Side-chain replacements in a minibinder against a DUF695 protein

The target was a DUF695 domain-containing protein from Bacteroidota, possibly a single domain of it: MEELYVNREIRETLIDLAVENKTITFSRLNTGSDTGYNFQIPSDRDEFYEDLEAISLSEVKNGRPPLSSLVVYKGGSSSKPILEGFYDMCEELYDLSPETTKPNSKFLKSLQLKCHEYWKITDNFREFGPKNR

The starting design was a 93-residue minibinder: DDDDDERANRAMYQRITSRIAPLLERLARRREARRRSGSSSSSSSSRRARRDQEIRRHLFALVFLLWLVNQEDDPEKKARGLAIIASRLEALQ

A model of the two together, with the target as the first chain:
């Protein structure tokens, strides 16, 4: 199979949150999207993360901002460590200070802001957002 | 010229996204194979699962960076960023 599966329920939930200037935790998104995943089972958590990655890849492939940036851990921002190489690339590409690229930095919040800005534009929502109304 | 540079950057962007998709599918297939075989509790199976998790985190970060590099207005800087991302993606294979 050449095409990635994109979970429509999760994607539409994230778009609605983008319009409302909101973020969501992983567990609340899983429950609210009725996925059936049990996060006590490690393979279910991994599958959920892969579903999120597929959604963001699909958005990015089409020139839209990555929706998974809206999904955070408890505390309102991503606090999980990102691989060391990620921060080195950010510093090299964008001449950013180490403080800017650290977890809980302005970097993740700027991605979230791009999602909020993109989906509040009526034409973007109409063309690429939920269709089932 | 500048139009040729932008066309090359768009092509590279699409090539990178197309290379990420099969990697995500391969990770999903390996997860499913581990689930079916019931060997998830062995130490070698656990090491493979942790390695796959590390690859997913790298791909997650590369997708974010790919979008940010694509927002760069300077075609030369964009091309350099795309080349860095492609090189890091190759290292994951």
């Amino acid at each position: 199979m050449e095409e990635l599966y994109v979970n429509r329920e999760i994607r539409e939930t994230l778009i609605d949150l983008a319009v409302e200037n909101k973020t969501i935790t992983f567990s609340r998104l899983n429950t609210g999207s009725d996925t059936g995943y049990n996060f006590q089972i490690p393979s279910d958590r991994d599958e959920f993360y892969e579903d999120l990655e597929a959604i963001s890849l699909s958005e990015v492939k089409n020139g839209r901002p990555p929706l998974s940036s809206l999904v955070v851990y408890k505390g309102g921002s991503s606090s999980k460590p990102i691989l060391e190489g990620f921060y080195d690339m950010c510093e090299e590409l964008y001449d950013l200070s180490p403080e800017t690229t650290k977890p809980n930095s302005k970097f993740l919040k700027s991605l979230q802001l791009k999602c909020h800005e993109y989906w509040k534009i009526t034409d973007n929502f109409r063309e690429f957002g939920p269709k089932n109304r | 010229d500048d139009d040729d540079d932008e066309r090359a950057n768009r092509a590279m962007y699409q090539r990178i996204t197309s290379r990420i998709a099969p990697l995500l599918e391969r990770l999903a297939r390996r997860r499913e194979a581990r689930r079916r075989s019931g060997s998830s509790s062995s130490s070698s199976s656990s090491r493979r699962a942790r390695r796959d998790q590390e690859i997913r985190r790298h791909l997650f970060a590369l997708v974010f960076l790919l979008w940010l590099v694509n927002q760069e207005d300077d075609p030369e800087k964009k091309a350099r960023g795309l080349a860095i991302i492609a090189s890091r993606l190759e290292a994951l294979q």

All structures and outcomes described here were computed predictions, unverified by experiment.

The binder's second helix lay at the centre of the interface, setting Ala61 through Leu68 against a largely hydrophobic target surface that included Val60, Pro66, Phe86, Met89 and Leu111. The first helix ran past target Lys61, Leu57 and Leu4, and the third reached target Met89 and Leu93. Binder Arg31, Arg35 and Arg56 faced an acidic patch formed by target Asp44, Asp46, Glu47 and Glu50. Each variant carried replacements in the binder and was compared with the baseline, the best design up to that point.

1. With Ile20 to Phe and Ala61 to Trp, predicted affinity fell sharply. Position 20 lost its contact with target Leu57, while the tryptophan reached beyond target Phe86 to Gly85 and Met89. The binder shifted, perhaps to accommodate the added bulk, and neither replacement was kept.

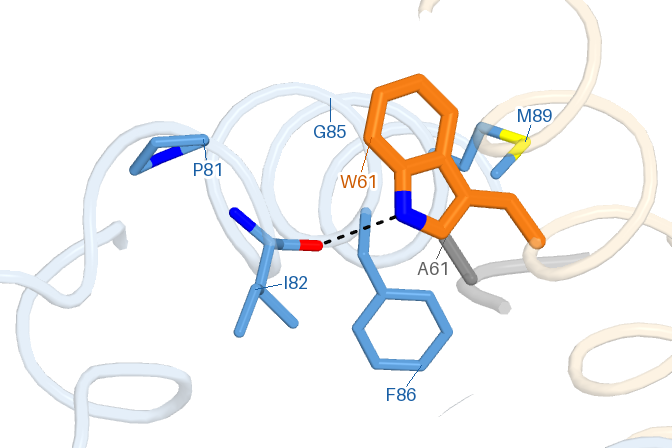
Ala61 to Trp near target Gly85, Phe86 and Met89, with the old binder overlaid on the new pose, the old side chain gray, the new one orange and target residues blue. In every panel, a dashed line is a polar contact in that particular model; the text counts only contacts that most of the models share.

2. For this binder, Thr17 to Val was predicted to hinder binding. Valine, similar in shape but without the hydroxyl, still touched target Leu57 and Lys61, so the local contacts did not explain the result. Elsewhere, binder Leu24 lost target Leu4.

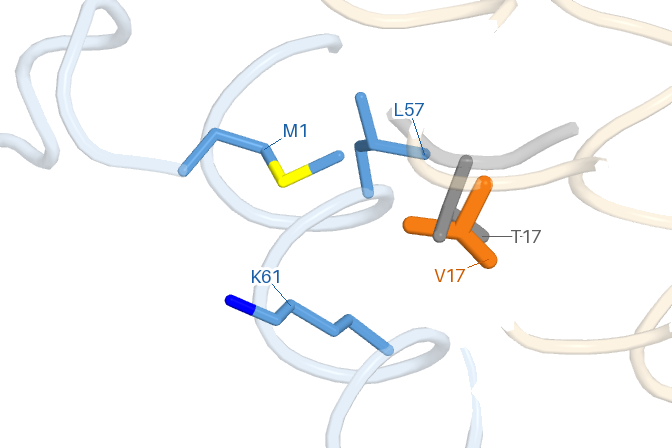
Thr17 to Val beside target Leu57 and Lys61.

3. The variant with Tyr13 to Met and Ile84 to Val was expected to bind far less avidly than the baseline. Tyrosine had rested on target Val60 and hydrogen-bonded to its backbone, whereas methionine found no lasting partner. In the third helix, the shorter valine kept target Leu93 but lost Glu92. Either loss could have mattered.

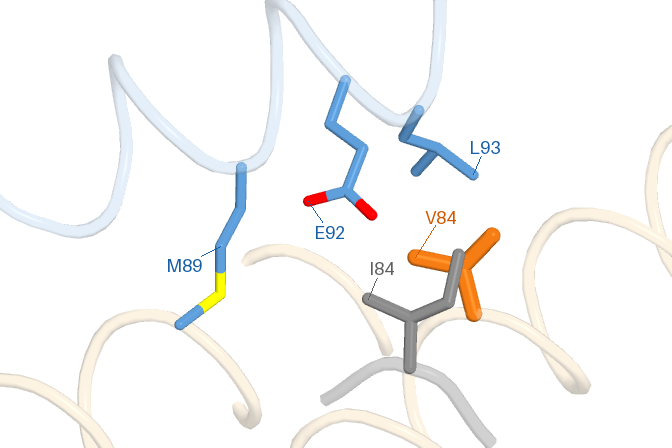
Ile84 to Val beside target Met89, Glu92 and Leu93.

4. When the binder carried Arg56 to Lys, its computed affinity dropped steeply. This second-helix arginine had formed salt bridges with target Asp46 and Glu50, but lysine held only Glu50. Since the charge was unchanged, the patch probably suited arginine's broad guanidinium group, which can span two carboxylates.

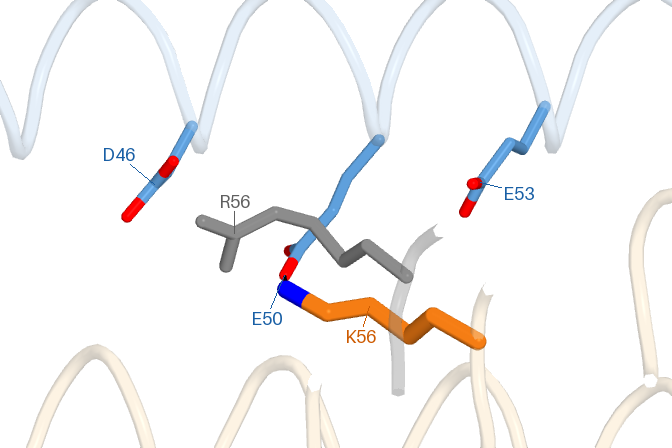
Arg56 to Lys among target Asp46, Glu50 and Glu53.

5. Together, Glu25 to Asp and Arg31 to Tyr hindered modelled binding. The shorter aspartate lost target Leu4. Tyrosine gave up the salt bridges to target Glu47 and Glu50, instead lying against Tyr5, Glu50 and Ala54 and hydrogen-bonding to Asp51. The binder moved, and its Tyr13 left target Val60.

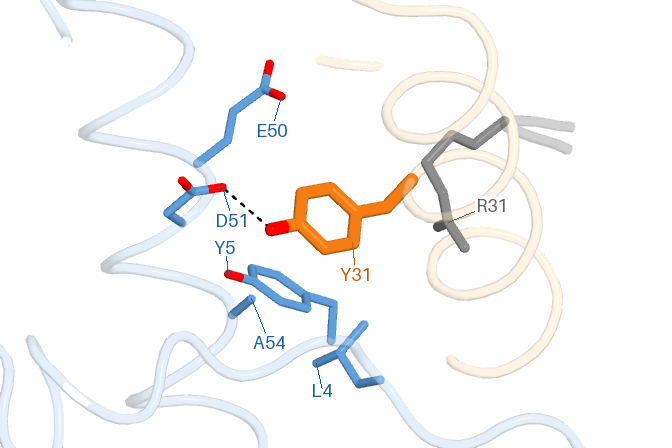
Arg31 to Tyr near target Tyr5, Glu50 and Asp51, with the old binder overlaid on the new pose.

6. The Arg31 to Gln variant was predicted to bind less avidly than the baseline. Glutamine left the acidic patch for target Leu4 and Tyr5, bonding to the latter's backbone, and binder Tyr13 again lost its hold. Both neutral replacements at position 31 came with a shifted pose, suggesting that the charge helped to position the first helix.

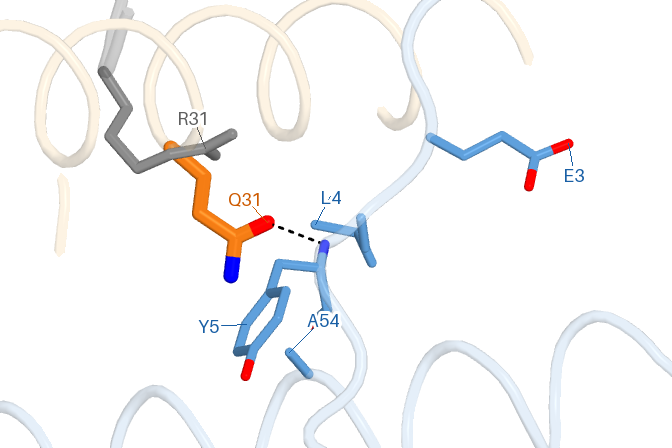
Arg31 to Gln near target Leu4 and Tyr5, with the old binder overlaid on the new pose.

7. With Leu68 to Ile, predicted affinity fell. Isoleucine kept target Phe107 and Leu111 and added Phe86, so the contacts offered no clear cause. Its branching close to the backbone may have suited the second helix less well.

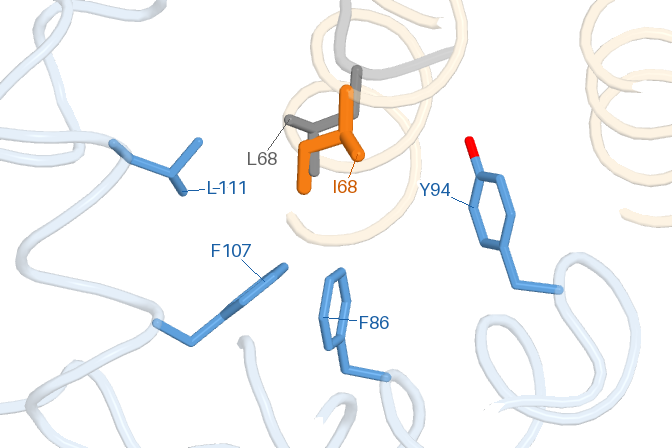
Leu68 to Ile among target Phe86, Phe107 and Leu111.

8. Tyr13 to Gln with Arg56 to Tyr greatly hindered computed binding. Glutamine lost the hold on target Val60, and the new tyrosine traded salt bridges to target Asp46 and Glu50 for contact with Leu57. Other binder arginines formed new salt bridges, apparently without making up the difference.

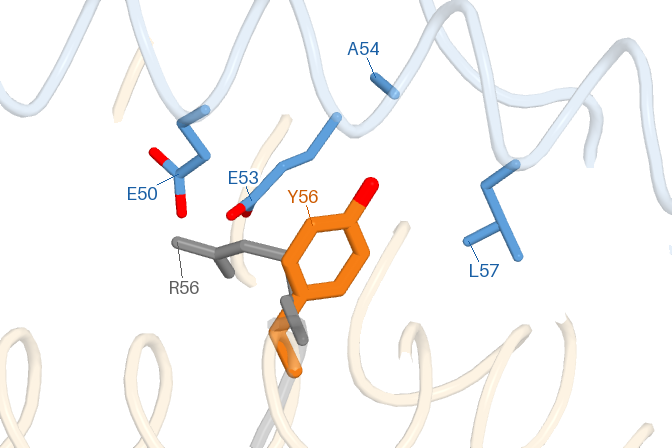
Arg56 to Tyr near target Glu50, Glu53 and Leu57, with the old binder overlaid on the new pose.

9. The variant with Arg29 to Gln and Arg88 to Met was expected to bind much more weakly than the baseline. Position 29 had no stable target contact before or after. Arg88 had leaned on target Met89 from the third helix, whereas methionine only grazed Met89 and Leu93. Binder Leu62 also lost target Met89, so packing there may have loosened.

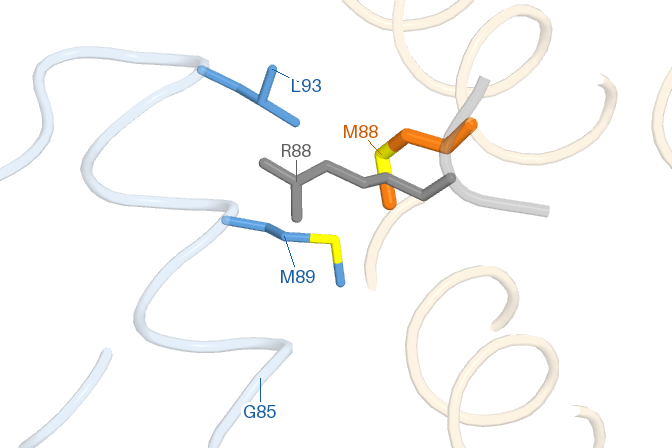
Arg88 to Met beside target Met89 and Leu93.

10. When the binder carried Glu25 to Pro and Leu65 to His, its predicted affinity fell sharply. The original residues had touched target Leu4 and the Phe86–Met89 surface, respectively. The variant could not be placed reliably, leaving its contacts unknown. Proline may have disturbed the first helix, and polar histidine may have suited the hydrophobic surface poorly.

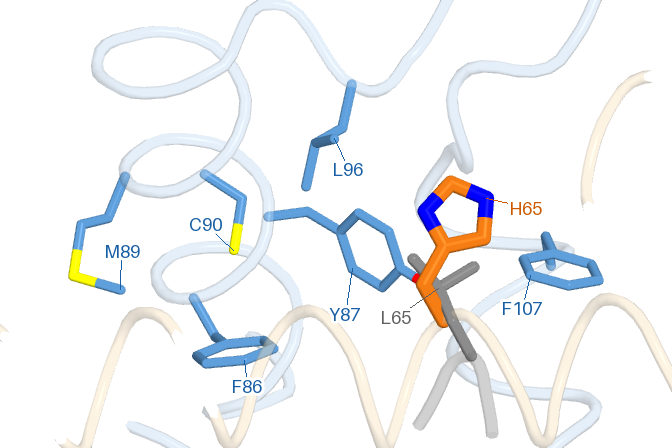
Leu65 to His with target Phe86, Met89 and Phe107.

11. Arg35 to Tyr with His58 to Trp was predicted to hinder binding severely. Tyrosine lost the salt bridges to target Asp44 and Glu47 and gained no steady contact. Tryptophan reached target Gly85 and Met89, where histidine had not engaged, but added contact did not guarantee a better design.

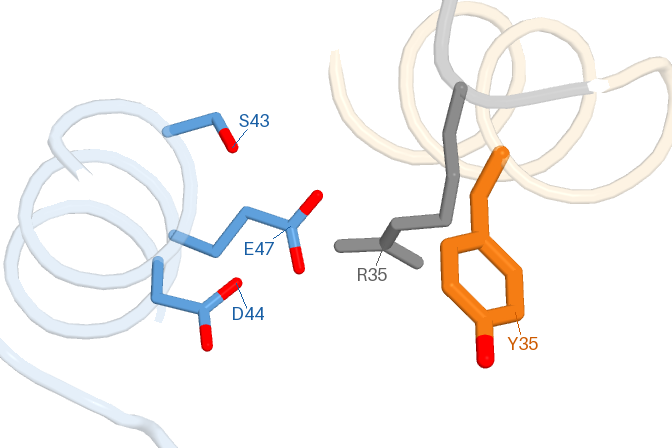
Arg35 to Tyr near target Asp44 and Glu47.

12. The Ala61 to Arg variant was expected to bind far less avidly than the baseline. Alanine had sat against target Phe86; arginine instead touched Gly85 and hydrogen-bonded to the backbone of Glu84. Together with the earlier tryptophan variant, this suggested that a small side chain fitted best here.

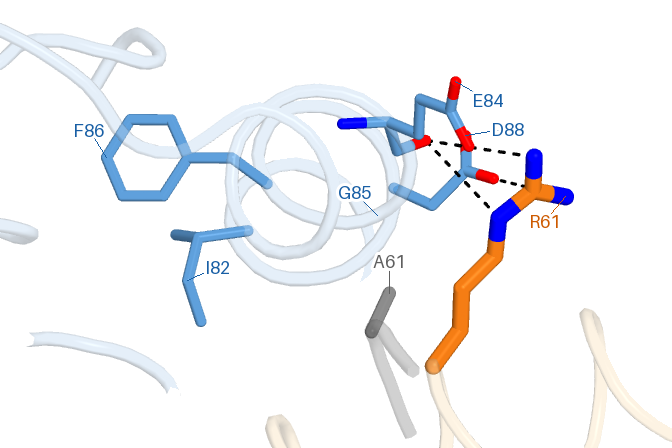
Ala61 to Arg beside target Glu84, Gly85 and Phe86.

13. With Ala21 to Leu and Leu62 to Met, modelled affinity declined. Although larger, leucine lost alanine's contact with target Leu4, while position 62 stayed on target Met89. The binder shifted and its Tyr13 came away from target Val60, a plausible source of the cost.

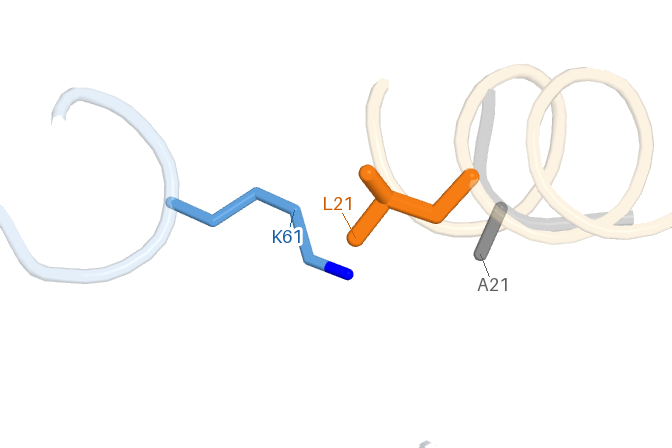
Ala21 to Leu with target Lys61, the old binder overlaid on the new pose.

14. Leu62 to Gln with Leu65 to Ala greatly hindered predicted binding. Both positions still touched target Met89, and position 65 kept target Phe86. A polar amide and a lone methyl presumably covered these hydrophobic residues less well than two leucines. The starting design remained the baseline.

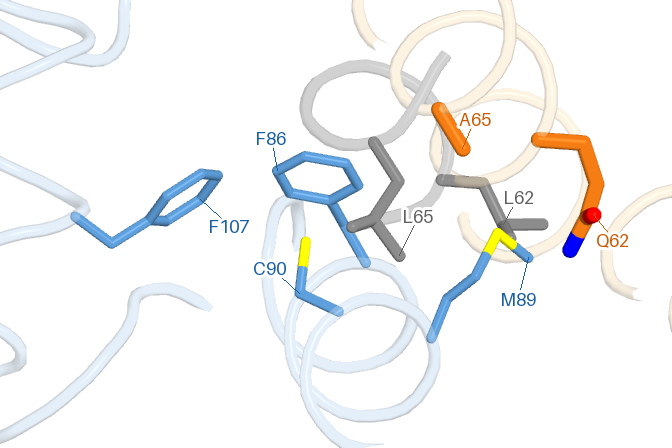
Leu62 to Gln and Leu65 to Ala against target Phe86 and Met89.

15. The Trp67 to Phe variant was predicted to bind more avidly than the baseline. Phenylalanine kept the packing against target Val60, the Arg64–Pro66 loop, Leu111 and Lys114, but gave up a hydrogen bond to the Arg64 backbone. The smaller ring may have fitted more comfortably, though the contacts alone did not show why. This variant became the baseline.

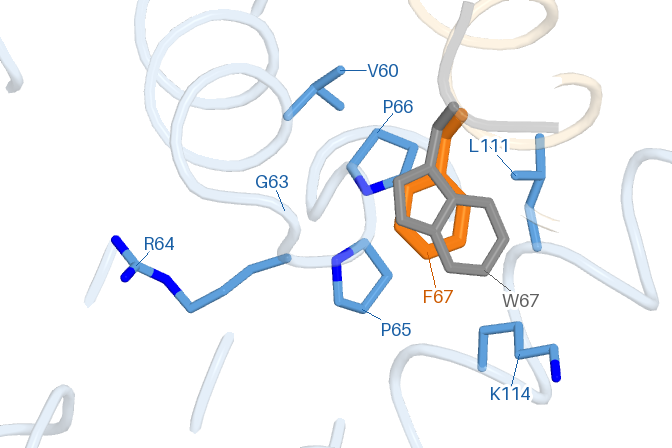
Trp67 to Phe among target Val60, Arg64, Pro65, Pro66, Leu111 and Lys114.

16. With Arg57 to Asp and Phe60 to Met added to that baseline, predicted affinity rose. Arg57 had touched target Ile82; aspartate formed a salt bridge with target Lys80, despite lying near the like-charged Glu53. Methionine kept the ring's contact with target Glu53 but lost Tyr49 and Ser68. The new charge pair or the more flexible side chain may have helped, but neither was tested alone. Both were kept.

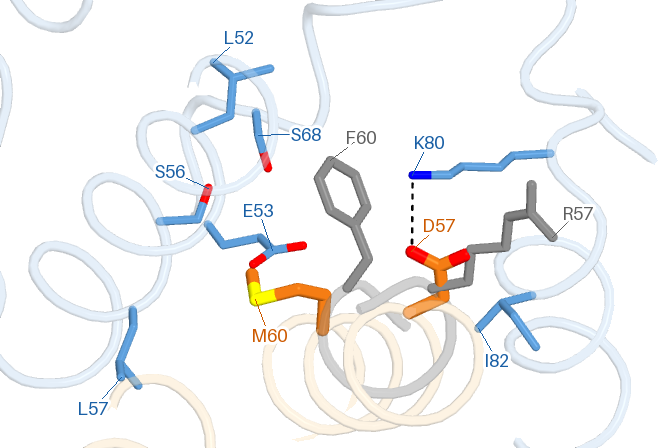
Arg57 to Asp and Phe60 to Met near target Glu53, Ser68, Lys80 and Ile82.

The best design combined Arg57 to Asp, Phe60 to Met and Trp67 to Phe. Its interface was modelled with confidence, and it was predicted to bind far better than the start.

Final sequence: DDDDDERANRAMYQRITSRIAPLLERLARRREARRRSGSSSSSSSSRRARRDQEIRDHLMALVFLLFLVNQEDDPEKKARGLAIIASRLEALQ

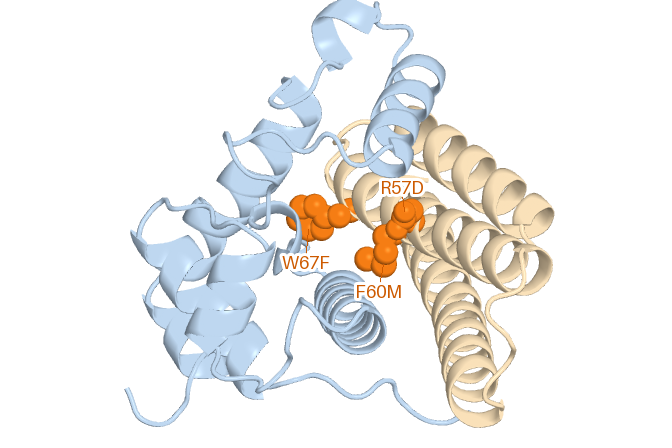
The final complex, with the target pale blue, the binder pale orange and side chains that differ from the start as orange spheres.

For this target, the predictions favored a hydrophobic second helix on the binder: small Ala61 against target Phe86, leucines at 62, 65 and 68 over the target's Phe86, Met89 and Leu111 surface, and Phe67 beside target Pro65 and Pro66. Around that core, they favored binder Tyr13 bonded to the backbone of target Val60, arginines at 31 and 56 facing the acidic patch, and binder Asp57, near target Lys80, together with Met60. They disfavored bulk at binder position 61, polar or smaller residues in place of the central leucines, and loss of charge at 31. Even the conservative choices of valine at 17, lysine at 56 and isoleucine at 68 were predicted to weaken binding.